# Fitting a nanobody to a charged helix and its neighbouring loop

A surface that mixes charged side chains with exposed backbone sets a binder a difficult problem. Polar groups must give up water to enter an interface, so they need suitable partners, and pairing with one charge can bring a side chain too near another. The target here, an IS110 family transposase from Paenibacillus (possibly a single domain of it), offered such a surface: a helix bearing glutamates and lysine, beside a loop and a short strand.

Target sequence: MQPVVGIDVAKGISVIQAFIDRNEPYGRMKNLQHGEKGFEQLGELLETLKQASGVEPVVVLEATGHYHRSLTEYLKRSGWTHYIV

Starting nanobody, 122 residues: EVQLQASGGGFVQPGGSLRLSCAASGATFRYYDMGWFRQAPGKEREFVSAIYAGSGGTHYYADSVKGRFTISRDNSKNTVYLQMNSLRAEDTATYYCAWGPGTRREESVDYWGQGTQVTVSS

The two are predicted to dock like this:
């Protein structure tokens, strides 16, 4: 089991979808505003996914342009494993 | 398509007790959090309590209900409960059960029940 949060990063906003396992969505697709409130919501989702699965989740970002910088900074300082594809 | 059926509301005097139930159907239950929100007329819907799906059944309460309300879940019945003791007039509201990846925040809730009315009055 490898839980993943996929993030499609855009200007000031991202679209996110969590998966509890390969091909098994966890919750609905959601919008995430970039900023403290949005990043806190992402951290809560990641923690909930970790608790539900018992496994450290991985974040995968798909970025267009340069809009992912604040999100990757949040993920780095929060200690979440992430990859940019 | 999770369906949530809330029940157990009613009319009760101050100091009384009620137990709300919310049965879920249509999805894998064990991975999702459940919770309760409430909305009084003319007010915004507010968080009441949440219980996590994970190990230990971590749970949270709004400050206004701590010590009076107890949340629990029975995964074998896909059901969450809210035991409400020492009820007060300000607890009067429609109570909504919630299901999703997180249920401490409205925006994390995927599915809502239809609500059950709780009325606390003399």

Residues are numbered sequentially along each chain, without an antibody numbering scheme. All structures and outcomes below were predicted by computer, and none was tested experimentally.

At the start, the binder's Tyr31 and Tyr32 in CDR1, with Pro101 in CDR3, lay against the target loop around Tyr26. Also in CDR3, Arg105 formed salt bridges with the target's Glu40 and Glu44, and Asp110 paired with the target's Lys30. Each mutant was compared with the parent sequence, meaning the best design up to that point.

## The CDR3 flank and the rim of the site

With lysine in place of Ser108, in CDR3, the first mutant ranked lower. The serine had only grazed the target's Lys30, and the mutant could not be placed reliably on the target. Repulsion between the lysines is plausible, but there was no dependable structure to confirm it.

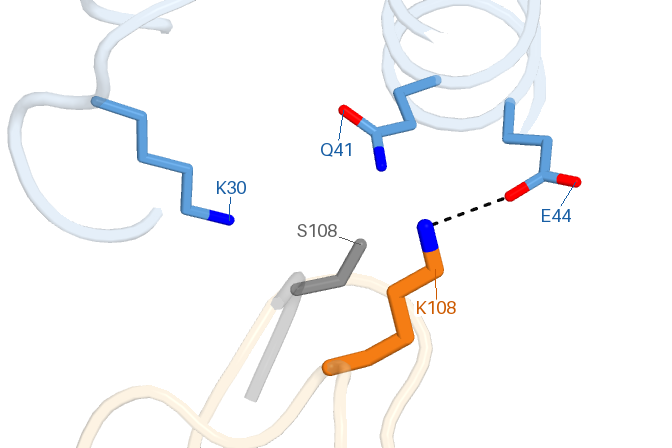
Lysine (orange) in place of Ser108 (gray), with the target's Lys30, Gln41 and Glu44 in blue. Dashes in these pictures mark polar contacts in a single prediction; the text follows the consensus of the predictions, so the two can differ.

Arginine in place of Thr28 in CDR1, together with proline in place of Ala53 in CDR2, improved the modelled interface. The threonine had hardly reached the target's Glu24, whereas the longer, positive arginine made a salt bridge with it. Pro53 set its ring against the target's Thr48 and Ala52, where alanine had made no lasting contact, and the binder's Asp33 gained a hydrogen bond to Thr48. Either edit could have helped, and both entered the parent sequence.

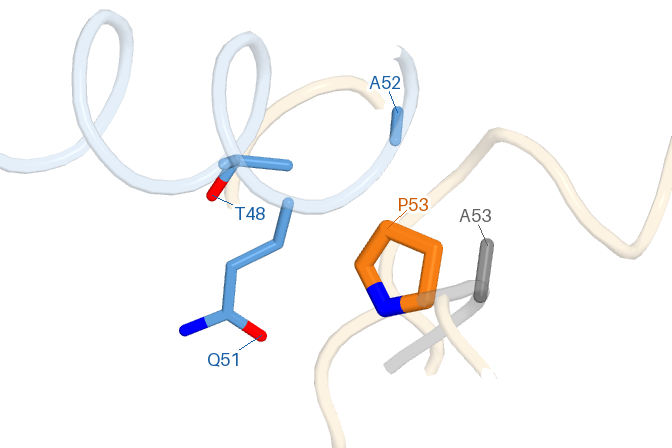
Proline in place of Ala53, with the target's Thr48, Gln51 and Ala52.

Aspartate in place of Ser108 ranked far lower. It formed a backbone hydrogen bond to the target's Lys30 but brought its negative charge close to the target's Glu44, while the binder's Asp33 lost hold of Thr48. Repulsion may have outweighed the new bond in this setting.

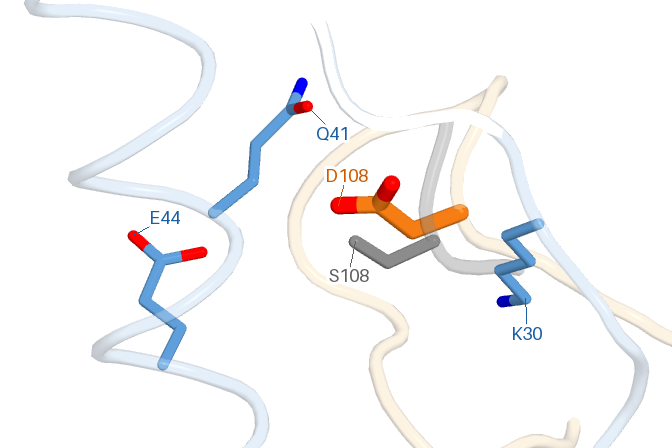
Aspartate in place of Ser108, with the target's Lys30, Gln41 and Glu44.

## CDR1 between helix and loop

Histidine in place of Asp33 and tyrosine in place of Arg104, in CDR3, gave a mutant predicted to bind much more weakly. Asp33 had hydrogen-bonded to the target's Thr48, and Arg104 had rested against the target's Glu44. No trustworthy complex emerged. Crowding by a ring or the loss of positive charge beside a glutamate might have been responsible.

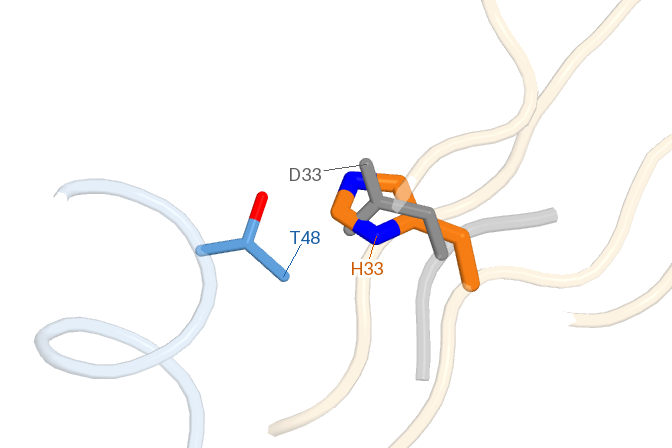
Histidine in place of Asp33, with the target's Thr48.

Leucine in place of the binder's Arg28, combined with tyrosine in place of Asp33, also ranked far lower, leaving the binding position uncertain. Leucine could not reproduce the salt bridge to the target's Glu24, and position 33 again carried a ring where a short side chain had met the target's Thr48. The two effects could not be separated.

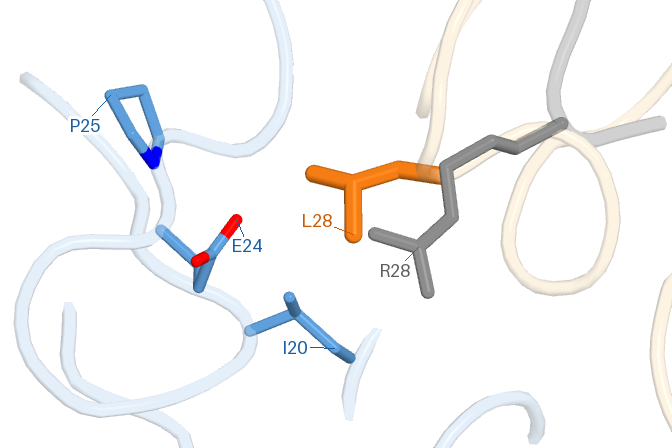
Leucine in place of the binder's Arg28, with the target's Ile20, Glu24 and Pro25.

With phenylalanine in place of Tyr32 and arginine in place of Val109, in CDR3, the modelled interface deteriorated sharply. Tyr32 had leaned on the target's Tyr26 and hydrogen-bonded to the backbone of Gly27, while Val109 had brushed the target's Lys30. The mutant had no convincing docked arrangement. The missing hydroxyl and a new positive charge near Lys30 were both possible causes.

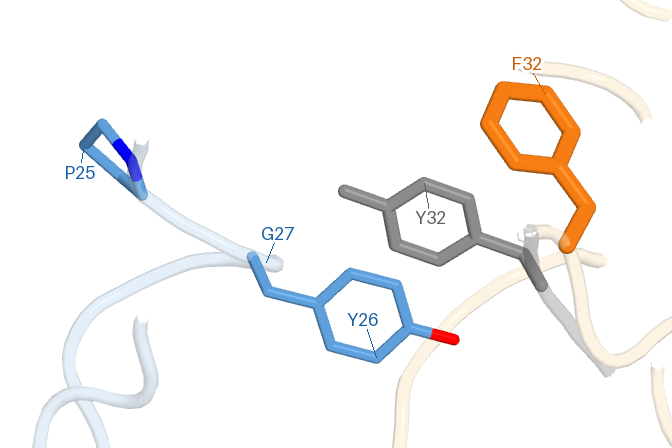
Phenylalanine in place of Tyr32, with the target's Pro25, Tyr26 and Gly27.

## The helix face

The next mutant carried serine in place of Gly56, threonine in place of Gly102 and aspartate in place of Ser108, and it ranked higher. Neither glycine had made steady contact. Ser56, in CDR2, just reached the target's Gln51, while Thr102, in CDR3, settled against the target's Glu44 and Leu45. Asp108 hydrogen-bonded to the target's Lys30 through backbone and now also to Gln41, though it remained near Glu44. Asp33 again lost its bond to Thr48.

Because Asp108 alone had ranked far lower, the gain evidently depended on one or both accompanying edits, perhaps through the surface that Thr102 covered. All three were carried forward.

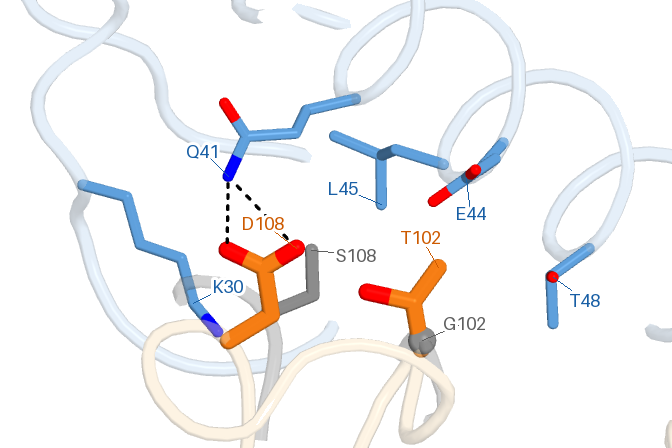
Aspartate in place of Ser108 and threonine in place of Gly102, with the target's Lys30, Gln41, Glu44, Leu45 and Thr48.

Serine in place of Arg105 was predicted to bind far more weakly. The arginine had bridged the target's Glu40 and Glu44 and lain along Gln41, whereas serine made no lasting contact. The binder's Arg104 and Asp108 also lost contacts with the helix. This single edit suggested that the acidic patch needed a long, positive side chain here.

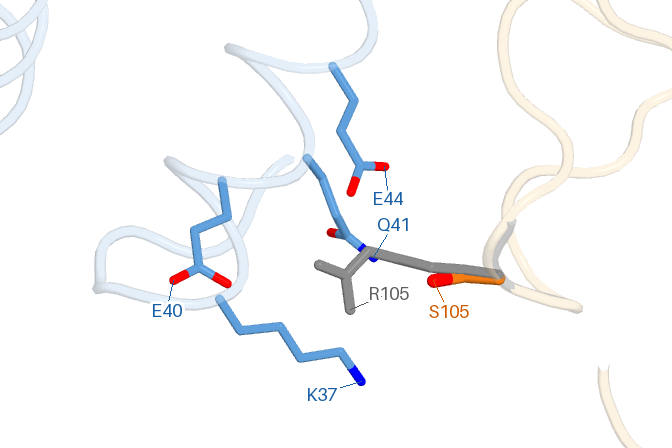
Serine in place of Arg105, with the target's Lys37, Glu40, Gln41 and Glu44.

Alanine in place of Asp33 greatly improved the modelled interface. By now the aspartate only skimmed the target's Thr48, and alanine made no steady contact at all. However, the binder's Tyr52, in CDR2, left the target's Gln51 to rest against Glu44 and hydrogen-bond with it. Removing a poorly paired charge near an acidic helix probably let the neighbours settle better. A preference for something small and neutral would also fit the earlier histidine and tyrosine mutants. Ala33 joined the parent sequence.

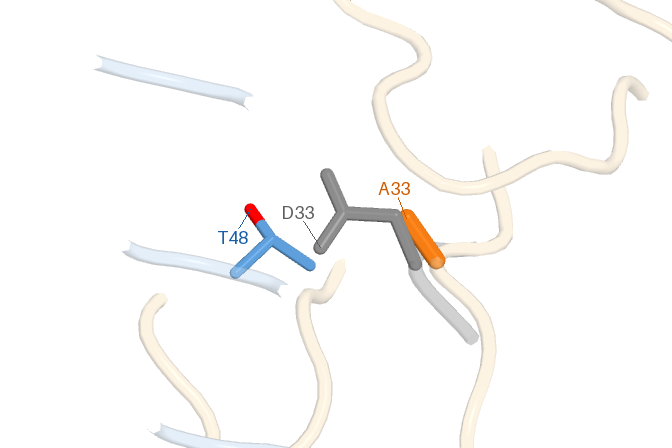
Alanine in place of Asp33, with the target's Thr48.

## Ring side chains along the helix and loop

Tryptophan in place of Tyr32, histidine in place of Tyr52 and tyrosine in place of Gly54 together ranked far lower. Locally, little looked amiss. Trp32 covered the target's Tyr26 and Gly27, His52 kept a hydrogen bond to Glu44 and added one to Gln51, and Tyr54, in CDR2, lay against Gln51 and Ala52. Farther away, the binder's Glu107 lost its salt bridge to the target's Lys37, and Tyr111 left the target's Arg28. The added bulk may have shifted CDR3, although the contacts did not clearly explain so large a drop.

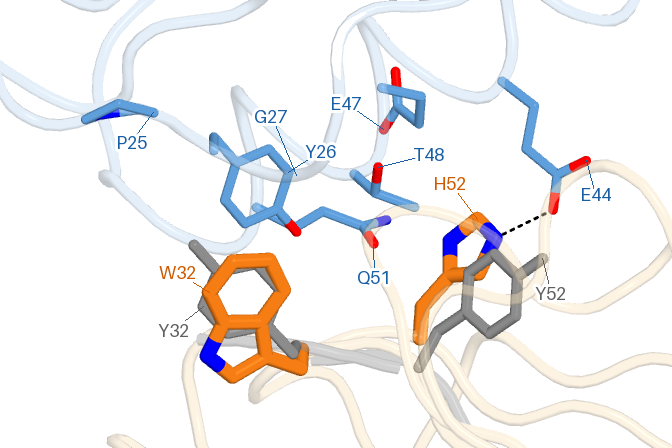
Histidine in place of Tyr52 and tryptophan in place of Tyr32, with the target's Pro25, Tyr26, Gly27, Glu44, Glu47, Thr48 and Gln51.

The modelled interface deteriorated badly with threonine in place of Tyr52 and valine in place of Pro101. Thr52 hydrogen-bonded to the target's Gln51, giving up tyrosine's contacts with Glu44 and Thr48. Val101 kept none of proline's packing against the target's Tyr26, Gly27 and Leu45. CDR3 appeared to slip: Arg104 lost its salt bridge to Glu44, and Arg105 approached the target's similarly charged Lys37. Proline's rigidity may have mattered, but neither edit was tested alone.

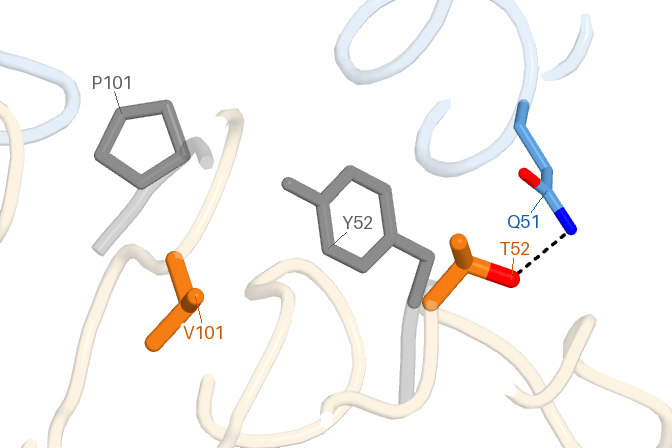
Valine in place of Pro101 and threonine in place of Tyr52, with the old binder laid onto the new pose and the target's Gln51 drawn.

Lysine in place of Tyr32 led to much weaker predicted binding. The tyrosine had lain against the target's Tyr26, and the lysine mutant found no reliable placement. A flexible, charged chain was presumably a poor substitute for that ring. The phenylalanine and tryptophan mutants, which carried other edits too, left open whether any other ring would serve.

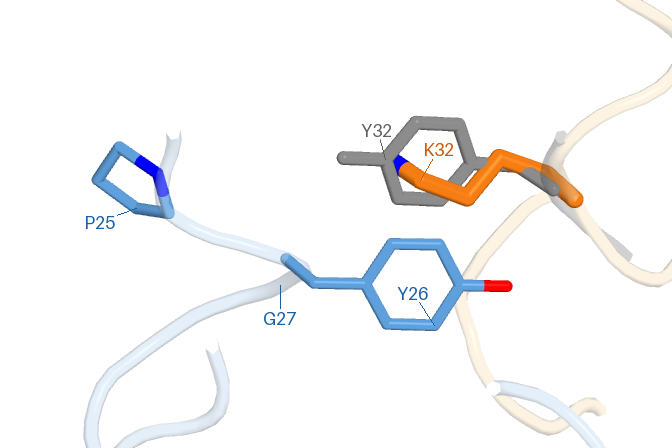
Lysine in place of Tyr32, with the target's Pro25, Tyr26 and Gly27.

Leucine in place of Gly54, glutamate in place of Pro101 and tyrosine in place of Asp108 produced a mutant that ranked far lower and could not be docked with confidence. Gly54 had been only just within reach of the target's Gln51, but Pro101 had fitted between loop and helix, and Asp108 had bonded to the target's Lys30 and Gln41. A charge beside the target's Leu45 was one likely cost, with added bulk at the other positions also suspect.

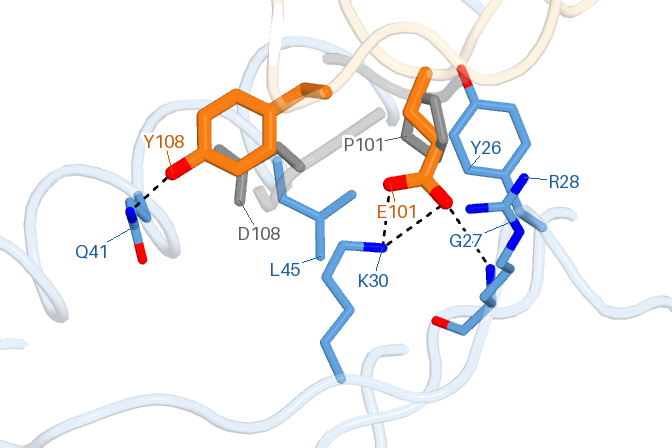
Glutamate in place of Pro101 and tyrosine in place of Asp108, with the target's Tyr26, Gly27, Arg28, Lys30, Gln41 and Leu45.

## The polar network around Glu44 and Lys30

Lysine in place of Arg104 and asparagine in place of Asp110 ranked lower. Lys104 scarcely met the target's Glu44, with which arginine had formed a salt bridge. Asn110 kept a backbone hydrogen bond and packing with the target's Arg28 but lost the salt bridge to Lys30, which paired with the binder's Asp108 instead. The Arg105–Glu40 and Glu107–Lys37 bridges also disappeared. Seemingly conservative edits had rearranged the whole network of charges.

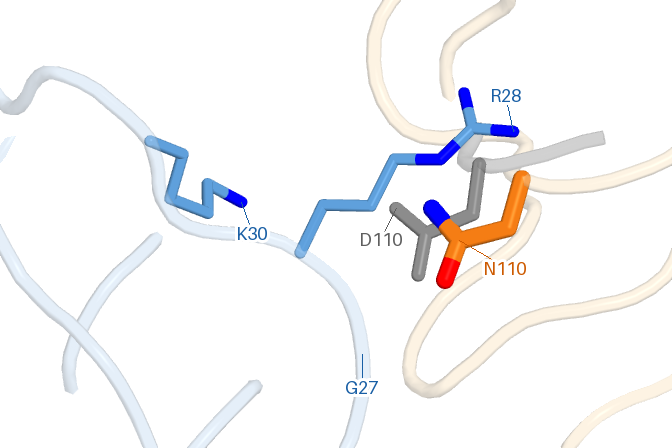
Asparagine in place of Asp110, with the target's Gly27, Arg28 and Lys30.

With leucine in place of Tyr52, the binder was predicted to bind more weakly. Leucine still met the target's Thr48 but lost both the packing and the hydrogen bond with Glu44. A new bond from the binder's Ser56 to Gln51 did not compensate. Tyrosine probably suited this spot by combining a broad ring with a far-reaching hydroxyl, which histidine and threonine also lacked.

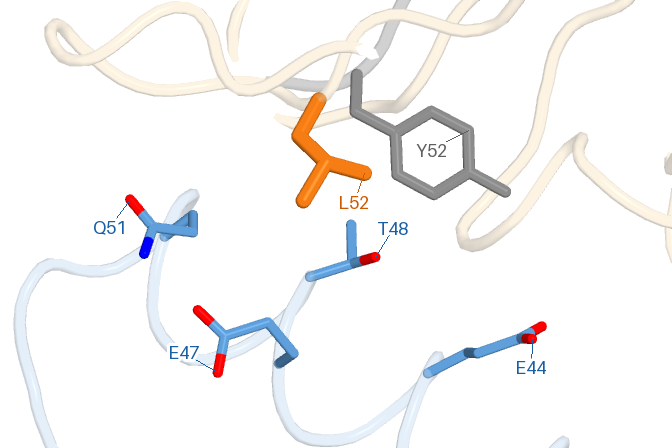
Leucine in place of Tyr52, with the target's Glu44, Glu47, Thr48 and Gln51.

Alanine in place of Pro53, serine in place of Arg105 and leucine in place of Asp108 made the modelled interface deteriorate steeply. Ala53 gave up the target's Thr48 and Ala52, Ser105 lost the bridges to Glu40 and Glu44, and Leu108 touched Lys30 and Gln41 without hydrogen-bonding. Ser105 alone had already been very costly in an earlier parent sequence, so the other edits could not be judged.

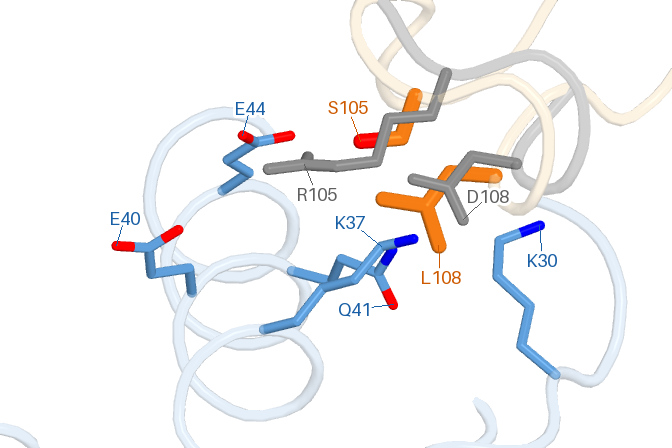
Leucine in place of Asp108 and serine in place of Arg105, with the target's Lys30, Lys37, Glu40, Gln41 and Glu44.

## The whole interface

The best design was the mutant that introduced Ala33, which also carried Arg28, Pro53, Ser56, Thr102 and Asp108. It ranked far higher than the starting nanobody, and its interface was predicted with confidence.

Final sequence: EVQLQASGGGFVQPGGSLRLSCAASGARFRYYAMGWFRQAPGKEREFVSAIYPGSSGTHYYADSVKGRFTISRDNSKNTVYLQMNSLRAEDTATYYCAWGPTTRREEDVDYWGQGTQVTVSS

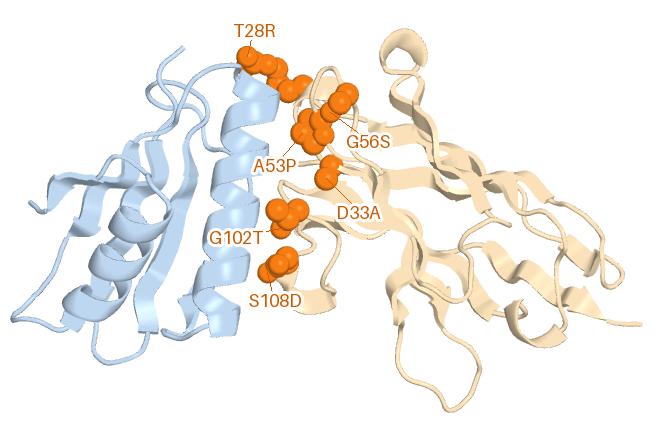
The final complex, with the target in pale blue, the binder in pale orange and the side chains that differ from the start as orange spheres.

The predictions favored a binder that surrounded the target's Glu44 with partners: long, positive Arg105, which also reached Glu40, together with Arg104 and the ring and hydroxyl of Tyr52. Against the target's Tyr26, they favored aromatic Tyr32 and compact Pro101. Single edits supported Arg105, Tyr52 and Tyr32 most directly, and showed a strong preference for small, neutral alanine over aspartate at position 33.

Other features came as a set. The binder's Asp110 and Glu107 supplied acids for the target's Lys30 and Lys37, its Arg28 paired with Glu24, and Pro53 and Thr102 added compact packing along the helix. Asp108 was acceptable only alongside other edits.

The predictions argued against shortening Arg105, placing lysine at 32 or 108, and trading Tyr52 for a purely nonpolar side chain. With less certainty, they also disfavored rings at 33, bulk at 54, replacing Pro101, and gaining contacts at the rim at the expense of the CDR3 salt bridges.